A helical minibinder against an SCP2 sterol-binding domain

The target is an SCP2 sterol-binding domain-containing protein from Bacteroidota, and the sequence used may be one domain of it. The site is a mostly helical, methionine-rich surface with a short stretch of strand, which a 74-residue minibinder meets with its first and third helices. All structures and outcomes here are computed predictions, and experiments might show something different.

Target sequence: MDLTTATQKVQEKLQAAAGSLDATVKFVLGSEGTVFLNGNTNEVSNEDQDAQCTVMMEMADFHSMMDGDLNPMSAFMGGQMKIEGDMSVAMKLSSIFG

Starting binder: SEPEAIGYILNAAKAIEPAIVEFYEEHPSEEAERLVDEIRELIAGVEAGEMTLSEVFSTLQNIMERYIALLEAQ

Predicted structure:
């Protein structure tokens, strides 16, 4: 999965959950790049800027998660997903991306 | 390995404990208090070597699901 495809999948998930995330989140996908999302505006970009919650994972694990092969909660408990910043925002993401 | 998997779950429990404590302090309730007690008890039980992987995983999963439910109710 490349960054463009990852960004499209994040946009789709955010739009499906419109209004349920009042926060900013940044996905850092290994060396592949960043997906920044603003739940207040439902906008997604590849800008690397500060967010209330930063989610760090490898692109391969992100791909598995988007395909339904890796549960977000299991990824967090298993160490494939690392979280910095507002943990409450991160927990709400499990509902959106799960 | 099972000890390695338990270690990852312990790290996850330690990462989420402060958030549950903060939630309880800001939104006191019997359920939030139970989650604080349960996450601390889980961490202590894992560190004492008293739990299987299955017990550690299911316990943290249950705590996280209930915490998410409290967050969504706000």
């Amino acid at each position: 999965m490349d960054l463009t495809t990852a960004t499209q999948k994040v946009q789709e998930k955010l739009q499906a959950a419109a209004g349920s995330l009042d926060a900013t989140v940044k996905f850092v996908l290994g060396s592949e790049g960043t997906v920044f999302l603003n739940g207040n505006t439902n906008e997604v970009s590849n800008e690397d800027q500060d967010a209330q919650c930063t989610v760090m994972m490898e692109m391969a694990d992100f791909h598995s998660m988007m395909d339904g092969d890796l549960n977000p909660m299991s990824a967090f408990m298993g160490g494939q997903m690392k979280i910095e910043g507002d943990m409450s925002v991160a927990m709400k993401l499990s509902s959106i991306f799960g | 390995s099972e000890p390695e998997a338990i270690g990852y779950i312990l790290n996850a429990a330690k990462a989420i404990e402060p958030a549950i404590v903060e939630f309880y302090e800001e939104h006191p309730s019997e359920e939030a208090e139970r989650l604080v007690d349960e996450i601390r008890e889980l961490i202590a039980g894992v560190e004492a070597g008293e739990m299987t992987l299955s017990e550690v995983f299911s316990t943290l999963q249950n705590i996280m699901e209930r915490y998410i439910a409290l967050l969504e109710a706000q």

At the start, binder helix 1 lies across the target's Phe76, Met77, Gly78, Met87 and Met91. Helix 3 shares much of that patch and also reaches the target's Met73, Ser88 and Ser95. Each candidate is made from the best design so far and compared with it.

Y8Q, in helix 1, underperforms the starting design in silico by a wide margin. The binder's Tyr8 rests against target Gly78, whereas the glutamine variant cannot be placed reliably on the target. Glycine leaves its backbone exposed, and a flexible glutamine may settle there less readily than a flat ring.

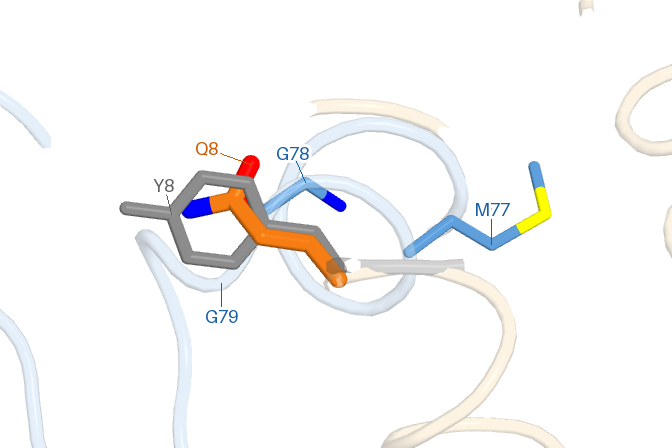
Y8Q overlaid on the earlier pose near target Met77, Gly78 and Gly79, with the old side chain gray, the new one orange and target residues blue. Dashes in these pictures mark polar contacts in a single prediction; the description keeps to bonds found in a majority of the models.

A15Q, also in helix 1, is predicted to be strongly beneficial and is carried forward. The binder's Ala15 only grazes target Phe76 and Met87. Glutamine packs against both and hydrogen-bonds to the backbone of Ile83 in the target's strand. It probably suits this spot because its methylenes cover nonpolar surface while its amide reaches a polar partner beyond.

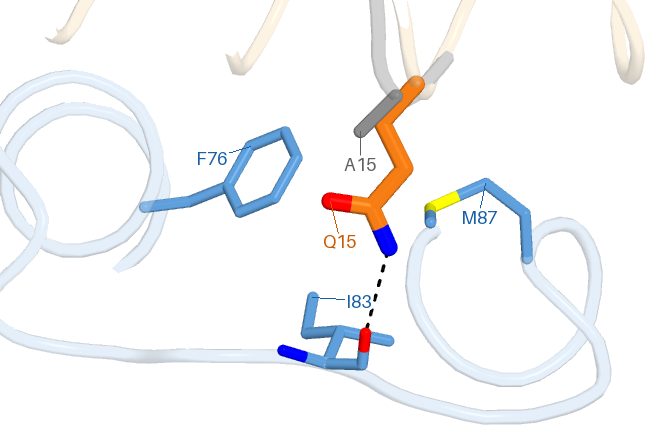
A15Q beside target Phe76, Ile83 and Met87.

Y8Q+M64I+I68V is inferior by the score. The binder's Gln8 only brushes the target around Gly78. In helix 3, Ile64 keeps target Met73, Phe76 and Met77 but loses Met91, as does the binder's Leu71, although Val68 still touches it. Shorter, branched side chains may cover Met91 less well, but the decline cannot be assigned to one mutation.

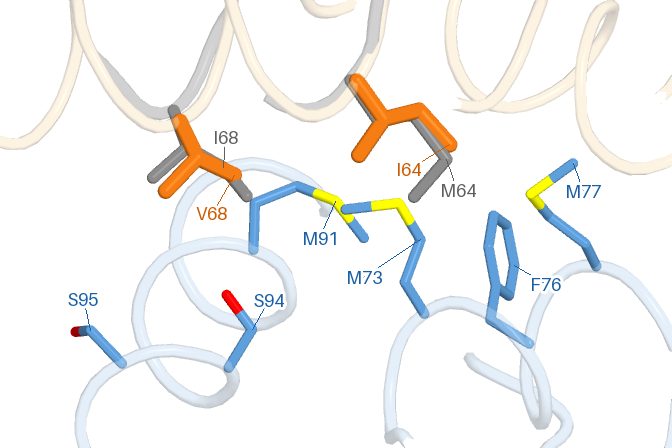
M64I and I68V with target Met73, Phe76, Met77 and Met91.

F57A, in helix 3, is predicted to be neutral. The binder's Phe57 leans on target Met77, which alanine scarcely reaches. The ring seems dispensable, perhaps because binder Ile9, Leu60 and Met64 also surround that methionine. With nothing gained, Phe57 stays.

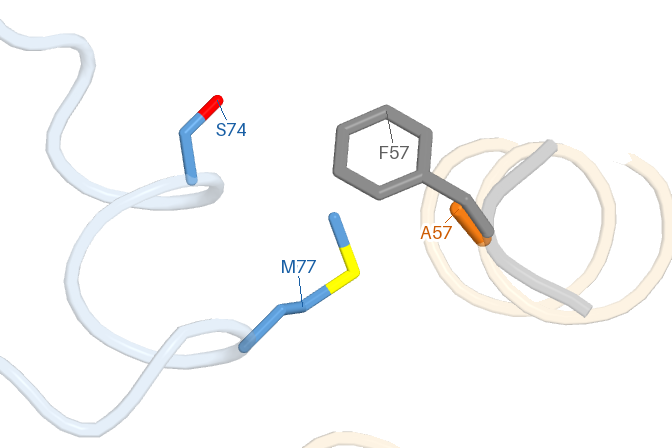
F57A near target Ser74 and Met77.

Q15L+E65I+I68T gives a far poorer predicted binder. No dependable complex emerges, so only the old contacts can guide us. Leucine cannot make the hydrogen bond from binder Gln15 to target Ile83, isoleucine replaces a glutamate lying against target Met73, and threonine brings a hydroxyl to a nonpolar contact with target Met91. Any of these could contribute.

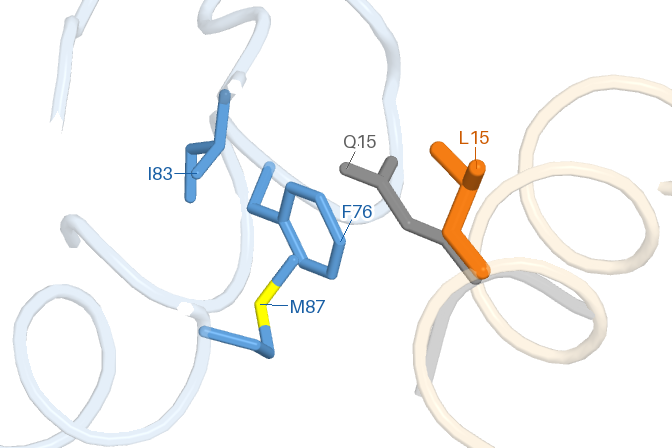
Q15L superimposed on the earlier pose, with target Phe76, Ile83 and Met87.

Q15V on its own is predicted to be strongly deleterious. Valine still meets target Phe76 but gives up both Met87 and the bond to Ile83, and the binder's Ile9 comes away from target Met77. Hydrophobicity alone appears to be no substitute for glutamine's reach and polar tip.

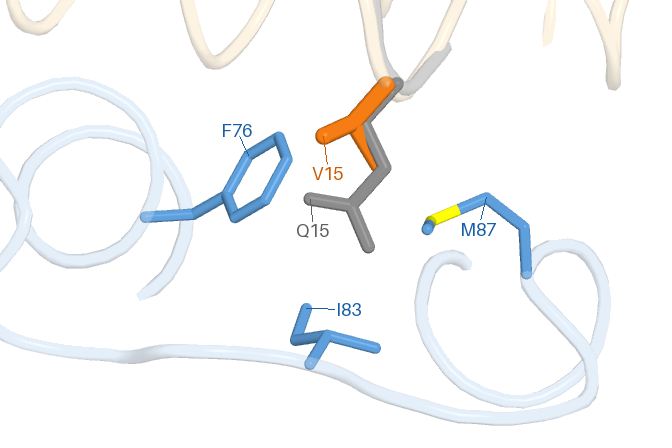
Q15V alongside target Phe76, Ile83 and Met87.

The M64Y candidate is far inferior by the score. The binder's Met64 sits centrally, touching target Met73, Phe76, Met77 and Met91, and with tyrosine there the binding mode becomes uncertain. Methionine can bend to fit among these side chains, while a rigid ring with a hydroxyl probably cannot.

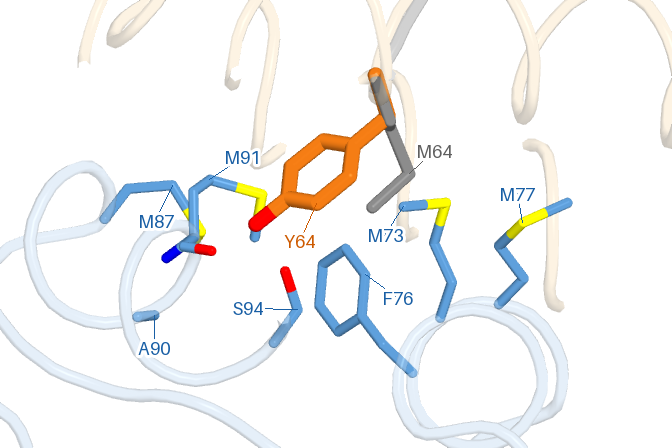
M64Y laid onto the earlier pose among target Met73, Phe76, Met77 and Met91.

L60F, a turn earlier on helix 3, greatly underperforms in silico. The binder's Leu60 packs against target Met77, and the phenylalanine variant finds no convincing placement. Since both side chains are nonpolar, the likely trouble is the ring's size or shape.

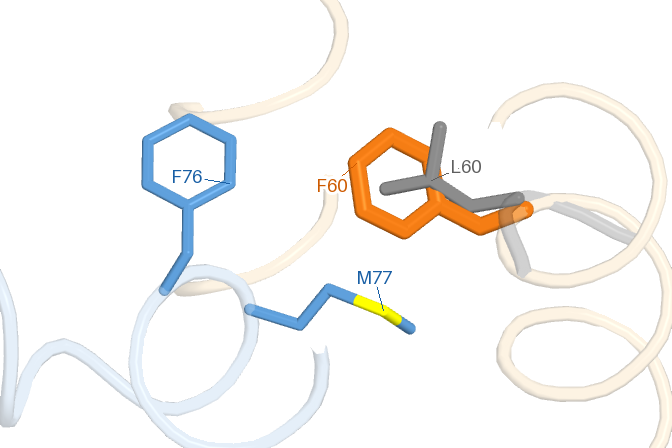
L60F overlaid on the earlier pose, next to target Phe76 and Met77.

Y8N outperforms the best design so far in silico and is kept alongside A15Q. Asparagine preserves tyrosine's packing on target Gly78 and adds a hydrogen bond to that residue's backbone. A compact side chain may fit this exposed backbone more neatly than either tyrosine or glutamine, which carries the same amide one methylene farther out.

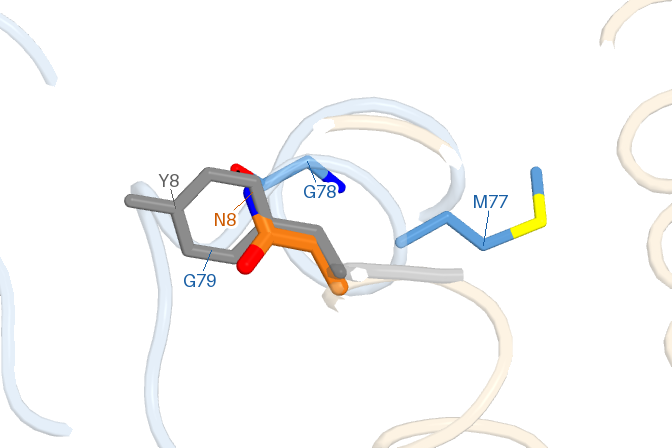
Y8N with target Met77, Gly78 and Gly79.

I16V+Y67F+E72F yields a better predicted binder, and all three mutations are carried forward. The binder's Val16 keeps target Phe76 and Met87 while releasing Met91, which Phe67 contacts as the tyrosine did. Binder Phe72 trades glutamate's hydrogen bond to target Ser95 for packing on Lys92 and Ser95. Elsewhere, binder Ala12 gains target Met77 and binder Leu71 gains target Lys92, while binder Gln61 eases off target Met73. Broader nonpolar contact at the end of helix 3 could explain the gain, but no mutation is tested alone.

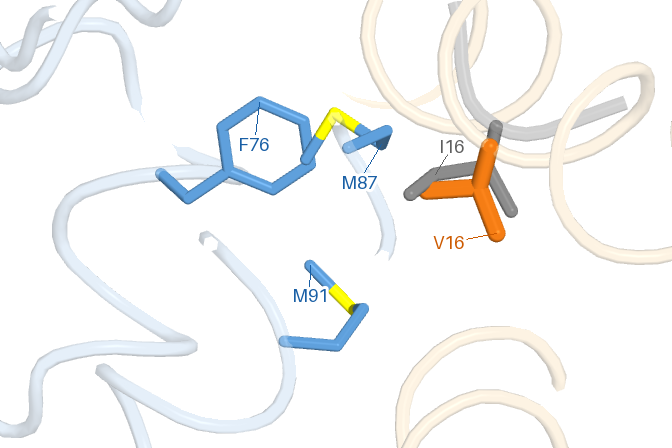
I16V facing target Phe76, Met87 and Met91.

A12L, in helix 1, is much inferior by the score. The binder's Ala12 fits against target Phe76 and Met77, whereas leucine retains only Phe76. Binder Asn8 leaves target Gly78 and bonds to the backbone of Met77 instead, and binder Gln15 loses target Phe76. A new contact between binder Phe72 and target Ile96 does not compensate. The larger side chain seems to wedge helix 1 out of position.

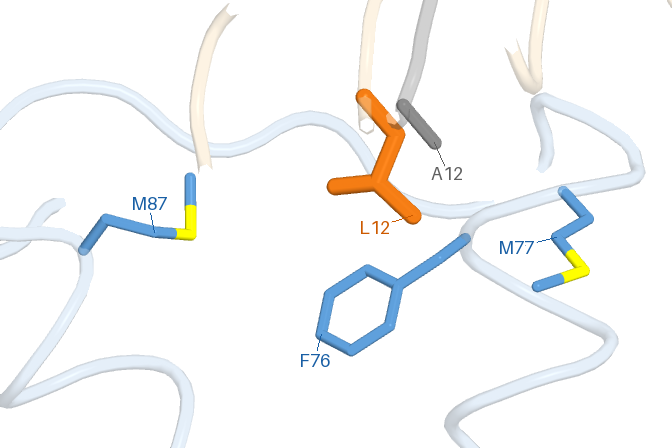
A12L beside target Phe76, Met77 and Met87.

N8H comes out about level by the score, so Asn8 is retained. Histidine lies against target Gly78 without the backbone hydrogen bond. That suggests a compact fit matters more here than the bond itself.

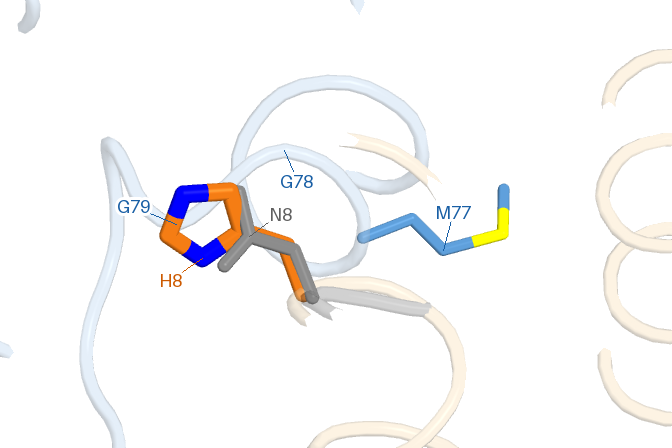
N8H near target Met77, Gly78 and Gly79.

A12Y+L60F+E65D is predicted to be highly deleterious, and its pose is too uncertain to read. The mutations enlarge binder Ala12 against target Phe76 and Met77, enlarge binder Leu60 against Met77, and shorten binder Glu65 beside target Met73. Crowding would agree with the earlier A12L and L60F results, though the individual effects cannot be separated.

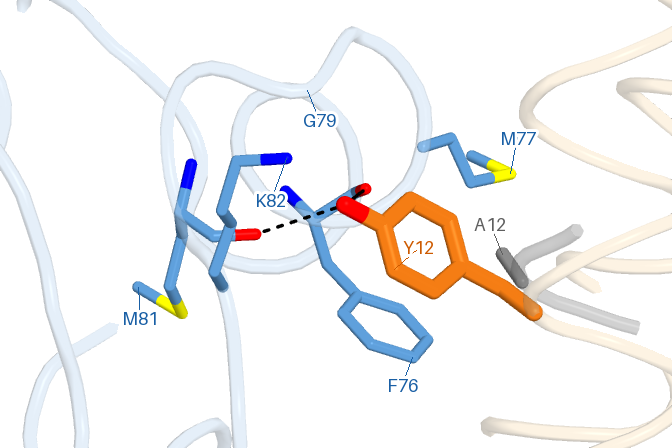
A12Y with target Phe76, Met77, Gly79, Met81 and Lys82.

I9V performs much like the best design so far in silico and is not adopted. Valine contacts target Met77 just as the binder's Ile9 does, so the extra carbon appears to add little.

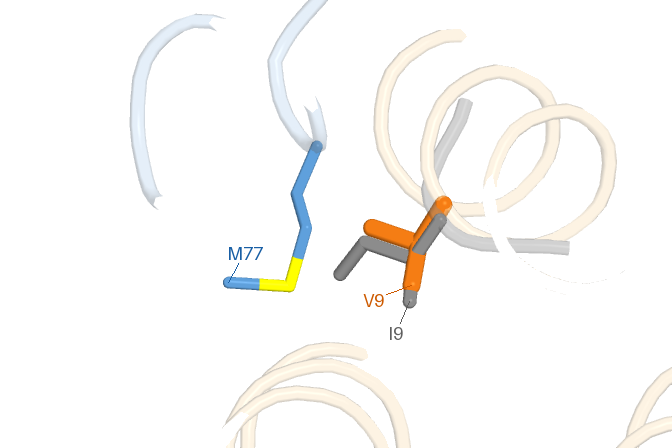
I9V next to target Met77.

N8G+Q15W+F67W makes a much poorer predicted binder. The binder's Gly8 loses both packing and hydrogen bonding at target Gly78 and merely skims Met77. Binder Trp15 covers target Phe76 and Met87 but lacks the bond to Ile83. Although binder Trp67 spreads from target Met91 onto Met87 and Ser88, binder Ala12 and Met64 both lose target Met77. The added aromatic surface apparently fails to repay what the combination disrupts.

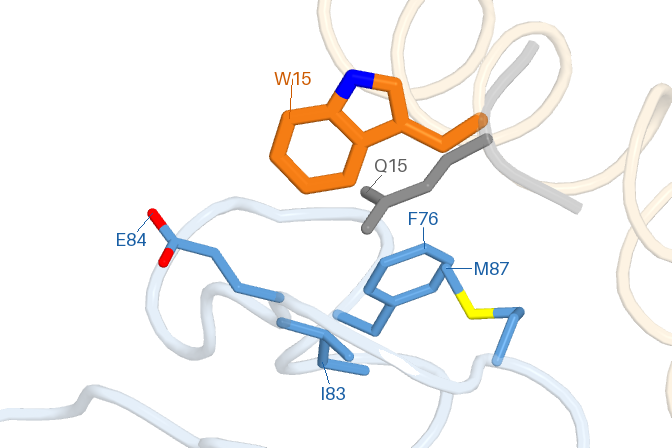
Q15W among target Phe76, Ile83, Glu84 and Met87.

Q61M, in helix 3, is predicted to be neutral, and Gln61 stays. Methionine packs against target Met73 and Met77, which glutamine hardly touches, and binder Phe72 picks up target Ile96. The contacts do not explain why this extra packing brings no gain.

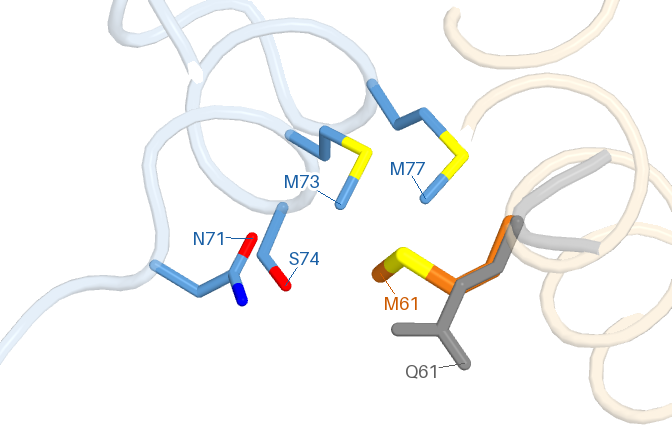
Q61M with target Asn71, Met73, Ser74 and Met77.

The best design overall carries Y8N+A15Q+I16V+Y67F+E72F. It far outperforms the start in silico, and its interface is predicted with confidence.

Final binder: SEPEAIGNILNAAKQVEPAIVEFYEEHPSEEAERLVDEIRELIAGVEAGEMTLSEVFSTLQNIMERFIALLFAQ

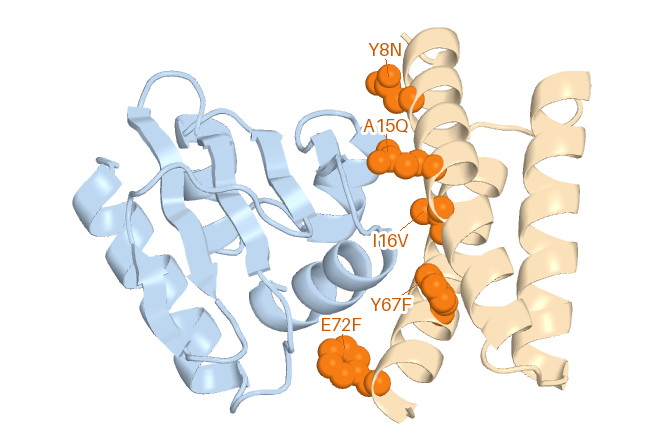
The whole final complex, with the target pale blue, the binder pale orange and side chains that differ from the start as orange spheres.

Against this target, the predictions favor a closely fitted nonpolar face over the target's Phe76 and methionines 73, 77, 87 and 91, with polar side chains where backbone is exposed. On binder helix 1, the clearest preference is glutamine at 15, which both packs and bonds to target Ile83. Position 8 does best with a compact residue against target Gly78, either asparagine or histidine, and position 12 with a small alanine. On helix 3, the predictions favor flexible methionine at 64 and leucine at 60. Binder Val16, Phe67 and Phe72 are supported as a set, while positions 9, 57 and 61 tolerate the substitutions tried.

The changes to avoid are added bulk at binder position 12, aromatic rings at 60 or 64, glutamine at 8, and hydrophobic replacements for Gln15. In these predictions, extra contact alone does not guarantee a better binder, and fit appears to matter more.